User: My target is small ribosomal subunit protein uS15 from Pseudothermotoga lettingae: MNQEEKKKIIEQFRINEKDTGSAEVQVAILTARIRHLTEHLKAHPKDFHSRRGLMKMVGRRRKLLRYLRKSNPESYKSLIEKLNLRG

My starting nanobody is: QVQLQESGGGLVQPGGSLRLSCAASGFTSDEVMTSWVRQAPGEGREWVSDIILEIGLIFYADSVKGRFTIARDNVKNTLYLLMDSLKSDDTAVYYCARVTLDDDDDSDDLVYHWGQGTQVTVSS

Modelled complex:
């Protein structure tokens, strides 16, 4: 993911003008990275280094979502819908 | 305190089928992957299959593709490996692994929880 894509995600998901690292922003960035890597792995299933990276990102995103669900349930629900994480 | 117990191994003829089970206790919501690996006598561990349930990805080693199917029962927290068309080369101890992210936020290391293994022997 390039810096322009990252910047657009931060602007779209930041909770205020100063937000560059909230749980919401971090989950959004991780989701984009997970989706990119997932498509890569469908084409390159033996890339075990990327599989390891994918597992780390999925775990980190799950930790952040668990935190957000407890600390701000309304933001959690909105984020899940915006990112289509529940389908 | 995740505890894993494999079962369903045994002696089977070539072309036969087995269903391996991997039951987990000491629940954690931090699982990022569940997998099967195997180890034949005198050899290193060979990866067999992975499932990353949250994103719906399933991978199989080329040696088992089309013959083995991985499945999970979330209610029972049990992982299955359905093995069809078994060959003598499939003889091994089969281990399940549950992979979680390290609780230390300063580390993105993966933590592997292994079962004790179940023996599969394919011989005529």

How does it sit?

Expert: It lies across a mostly helical, positively charged face. Binder V32, M33, I55 and L110 cover a hydrophobic patch around target L54, M55 and V58, while binder D30, D50 and E54 pair with arginines. Numbering is sequential along each chain, not an antibody scheme. Every structure and outcome here is computed, not measured.

User: Do D30L, F59Q and L110W make it a weaker binder?

Expert: Yes, weaker in prediction. Originally, binder D30 pairs with target R66, F59 rests against target L41, P45 and R51, and L110 against target R52, M55 and K56. The mutant cannot be placed reliably, so contacts offer no explanation.

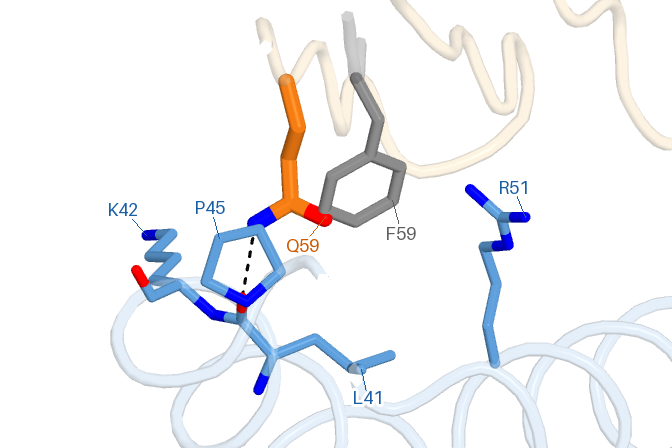
F59Q near target L41, K42, P45 and R51, with the old side chain gray, the new orange and target residues blue. Dashes in these pictures mark polar contacts in a single prediction; only those that persist from model to model count as bonds in the text.

User: Is the L57Y mutant a poorer binder than the start?

Expert: No, it is predicted to be better and becomes the running best. Leucine touches target T38, whereas tyrosine lies against K42, perhaps because its ring suits lysine's long hydrocarbon stem.

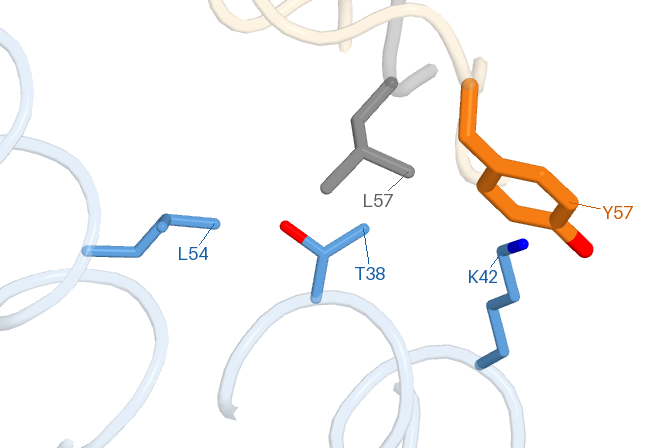
L57Y beside target T38, K42 and L54.

User: Do Y57L, T100V and D105S render it less effective?

Expert: Yes, less effective in the model. Leucine touches target T38 and K42, while neither V100 nor S105 holds a contact. Given the previous mutant, losing tyrosine is the likely cost.

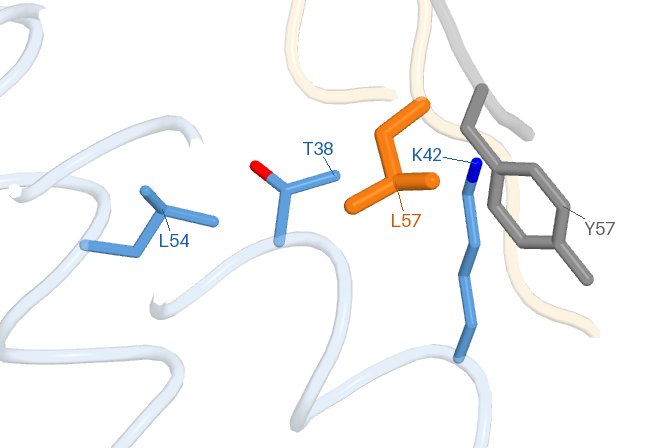
Y57L beside target T38, K42 and L54.

User: Might E31D, F59I and D102K weaken binding?

Expert: Predicted binding is equivalent, so they are not kept. Binder residue 31 still bonds to target R62 through backbone, and 102 still grazes target K63. Isoleucine trades phenylalanine's contacts for target P45, suggesting the ring is dispensable.

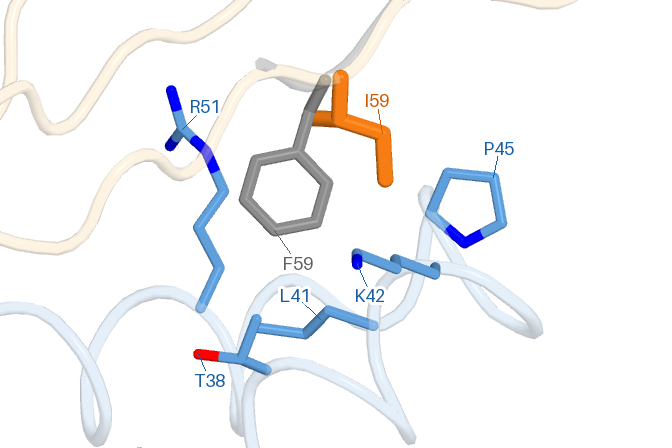
F59I near target L41, K42, P45 and R51.

User: Is F59D poorer than the running best?

Expert: Yes, a poorer predicted binder. Packing against target L41, K42 and R51 gives way to a brush with P45. A charge may be costly beside this partly hydrophobic surface.

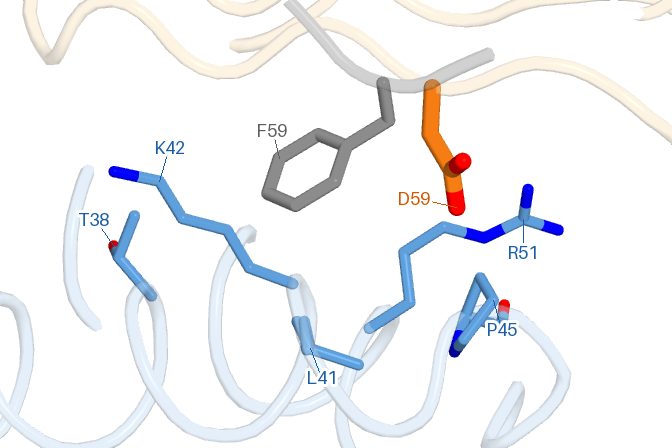
F59D near target L41, K42, P45 and R51.

User: Do D30Y, I55G and Y57D make binding less effective?

Expert: Yes, by prediction. Binder Y30 swaps the salt bridge to target R66 for packing on R62, and glycine loses target L54. Binder D57 pairs with target K42, apparently without offsetting the combined losses.

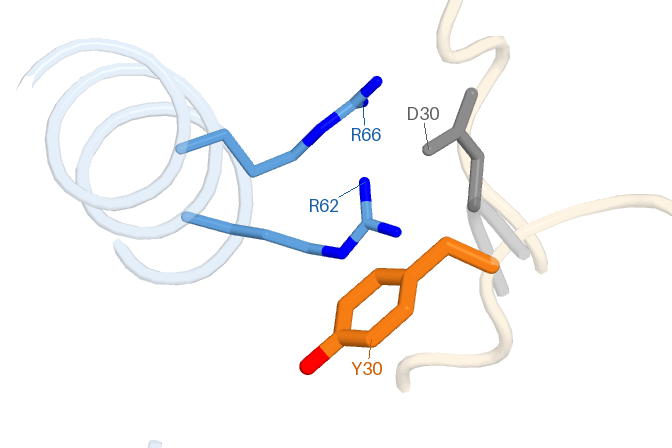
D30Y beside target R62 and R66.

User: Would L53P, I55V and F59A make a weaker binder?

Expert: Stronger, in fact, by prediction, and all three carry forward. Proline makes no lasting contact, valine meets target I34 instead of L54, and alanine only grazes P45. Binder Y57 gains a hydrogen bond to target L41's backbone. CDR2 may settle differently, but no single mutation can be credited.

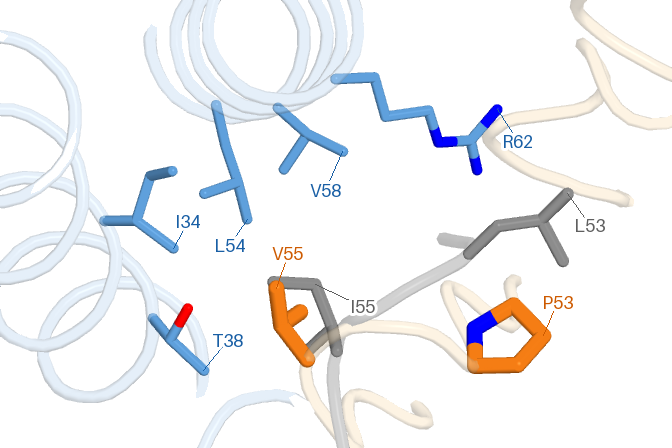
I55V and L53P with target I34, L54, V58 and R62.

User: Is the V32I, V99I, L110F mutant poorer?

Expert: Yes, it is modelled as poorer. All three larger side chains keep target M55, with I32 adding target V58 and F110 target R52. However, binder Y57 loses its hydrogen bond and its contact with target K42, so central bulk may unseat CDR2.

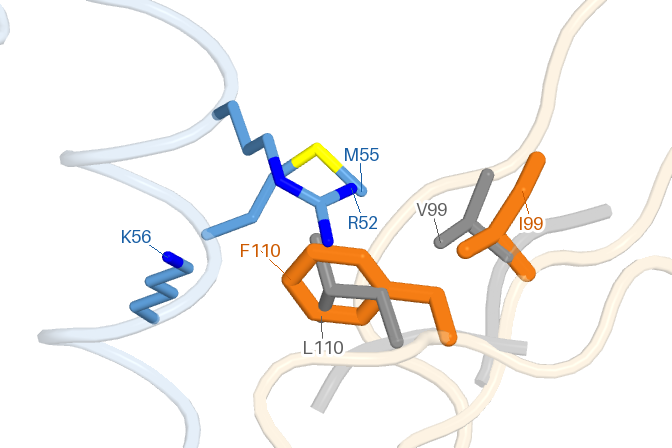
L110F and V99I near target R52, M55 and K56.

User: Do V32M, D105E and Y112K render it less effective?

Expert: No, equally effective in prediction, and the running best stands. Methionine extends from target M55 to V58 and R62, while binder E105 and K112 engage little or not at all. The extra contacts bring no net gain.

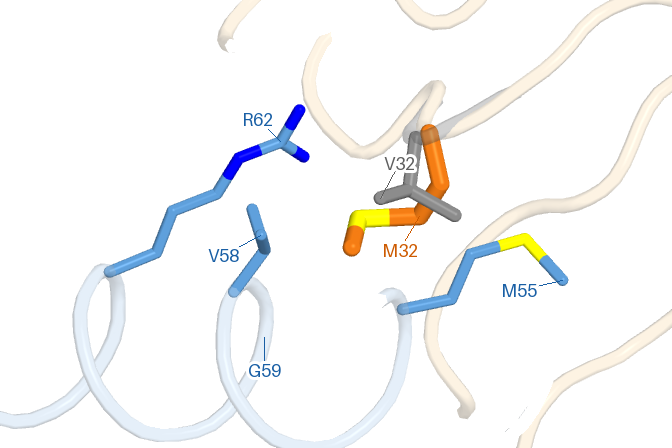
V32M near target M55, V58, G59 and R62.

User: Does S29Y make it a weaker binder?

Expert: Yes, predicted binding is far weaker. Serine's backbone hydrogen bond with target R62 disappears, tyrosine finds no stable partner, and the binder shifts. The ring may be too bulky for this part of CDR1.

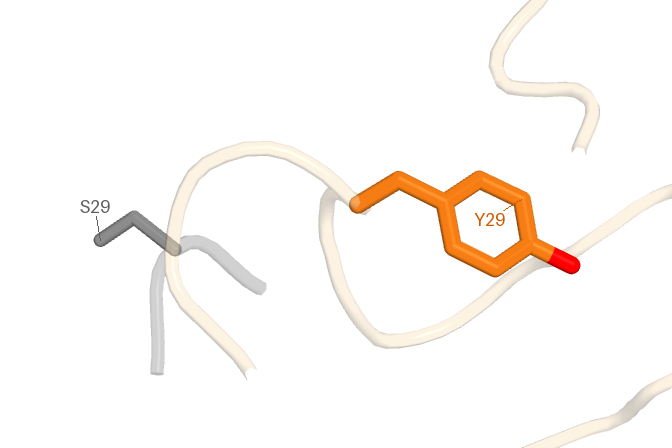
S29Y, with the old binder laid onto the new pose.

User: Is S107Y poorer than the running best?

Expert: No, it is computed as equivalent and is not kept. A backbone hydrogen bond with target K63 becomes packing against R60 and K63, plausibly an even trade.

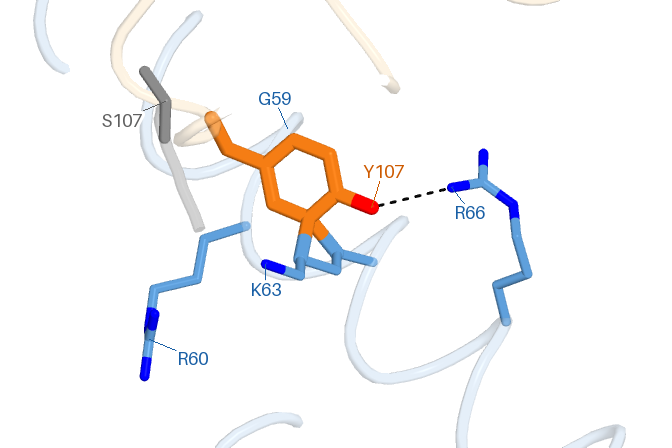
S107Y near target G59, R60, K63 and R66.

User: Does V55T render the binder less effective?

Expert: Yes, far less in the model. Valine packs against target I34, but threonine merely skims I34, T38 and V58. Their shapes are similar, which suggests a hydroxyl is unwelcome on this hydrophobic patch.

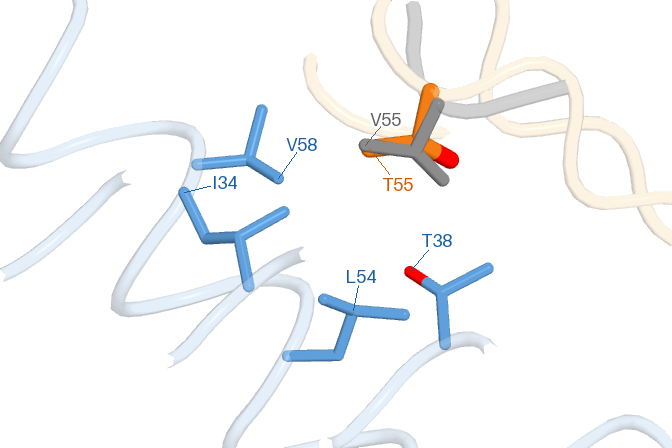
V55T among target I34, T38, L54 and V58.

User: Might Y57Q weaken binding?

Expert: Yes, it is predicted to be much weaker. Tyrosine packs against target L41 and K42 and bonds to L41's backbone, whereas glutamine only brushes them. A flexible polar group seems no substitute for the ring.

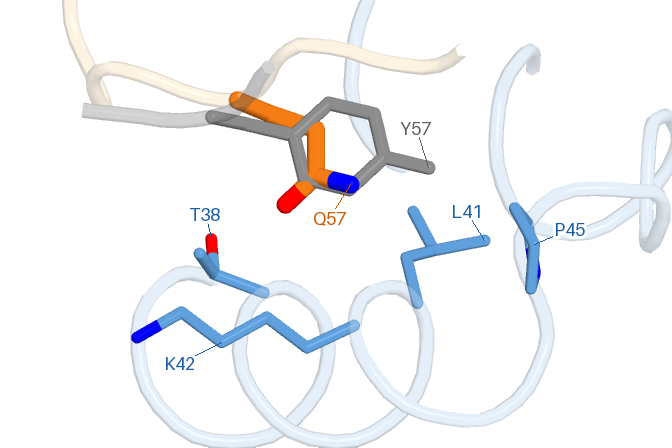
Y57Q near target T38, L41, K42 and P45.

User: Is Y57I a poorer binder?

Expert: Yes, far poorer in prediction. Isoleucine packs against target T38 and L41 but loses K42 and the hydrogen bond. Hydrophobicity alone appears insufficient without tyrosine's reach and hydroxyl.

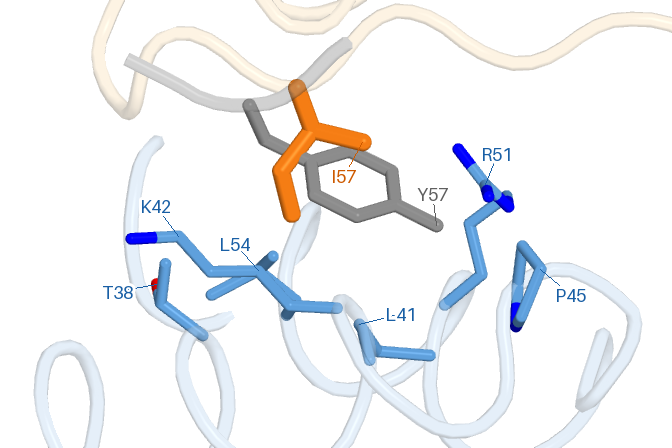
Y57I near target T38, L41, K42 and P45.

User: Do M33Q, E54D and L110F make it less effective?

Expert: Yes, expected binding falls sharply. Glutamine keeps target M55 but loses R51, and the shorter aspartate keeps the salt bridge to target R62 but not R61. Phenylalanine again adds target R52. Their individual effects cannot be separated.

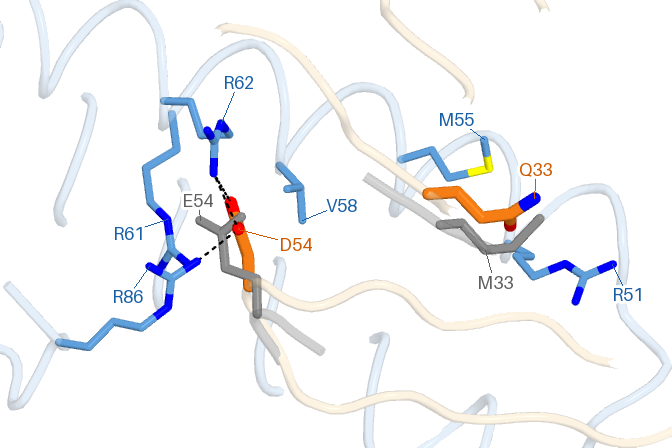
E54D and M33Q with target R51, M55, V58, R61 and R62.

User: Would T28I, T34G and D102A make a weaker binder?

Expert: No, a stronger predicted one, and the new running best. Binder positions 28 and 34 have no steady contact before or after, and 102 still grazes target K63. Binder D30 regains target R66 and W47 meets target K46, but the mutated residues' own contacts do not explain the gain.

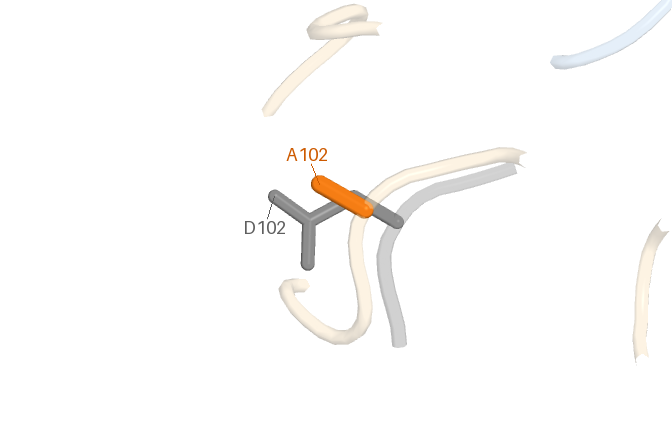
D102A, with no target residue close enough to draw.

User: Is the D30Y, E54Y, D108E mutant poorer than the running best?

Expert: Yes, far poorer by prediction. The tyrosines replace salt bridges to target R66 and R62 with packing and hydrogen bonds, while binder E108 leaves target K56 to pair with R60. Removing two negative charges from this positive face may be the cost, though no mutation is isolated.

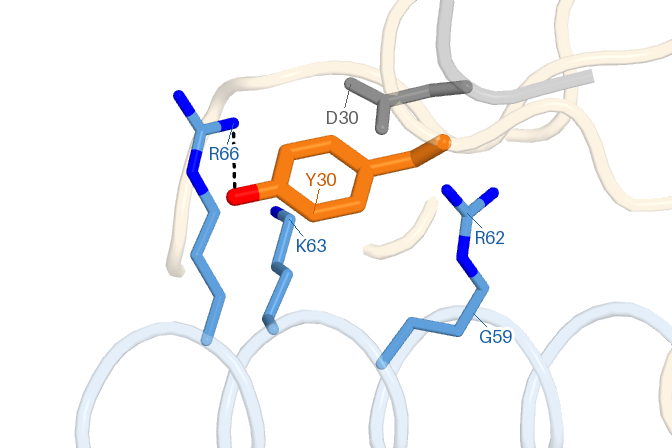
D30Y near target G59, R62, K63 and R66.

User: Which design is best overall?

Expert: The one carrying T28I, T34G, L53P, I55V, L57Y, F59A and D102A. It is predicted to bind far better than the start, with a confidently modelled interface.

Its sequence is: QVQLQESGGGLVQPGGSLRLSCAASGFISDEVMGSWVRQAPGEGREWVSDIIPEVGYIAYADSVKGRFTIARDNVKNTLYLLMDSLKSDDTAVYYCARVTLADDDDSDDLVYHWGQGTQVTVSS

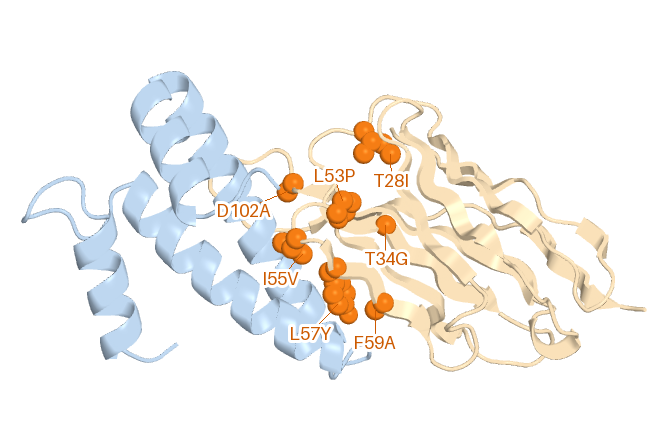
The final complex, target pale blue and binder pale orange, with side chains that differ from the start as orange spheres.

User: What does this target want from a binder?

Expert: The predictions most clearly favor tyrosine at binder position 57, against target L41 and K42, a nonpolar residue such as valine at binder 55, against target I34, and small serine over tyrosine at binder 29.

With less certainty, since these changed in groups, they favor moderately sized hydrophobic residues at binder 32, 33, 99 and 110 around target M55, and acidic binder D30 and E54 facing target R66 and R62. Binder D50, never varied, pairs with target R51, and binder 59 can be as small as alanine.

They argue against polarity at binder 55, aspartate at 59, replacing Y57, and enlarging several central side chains at once.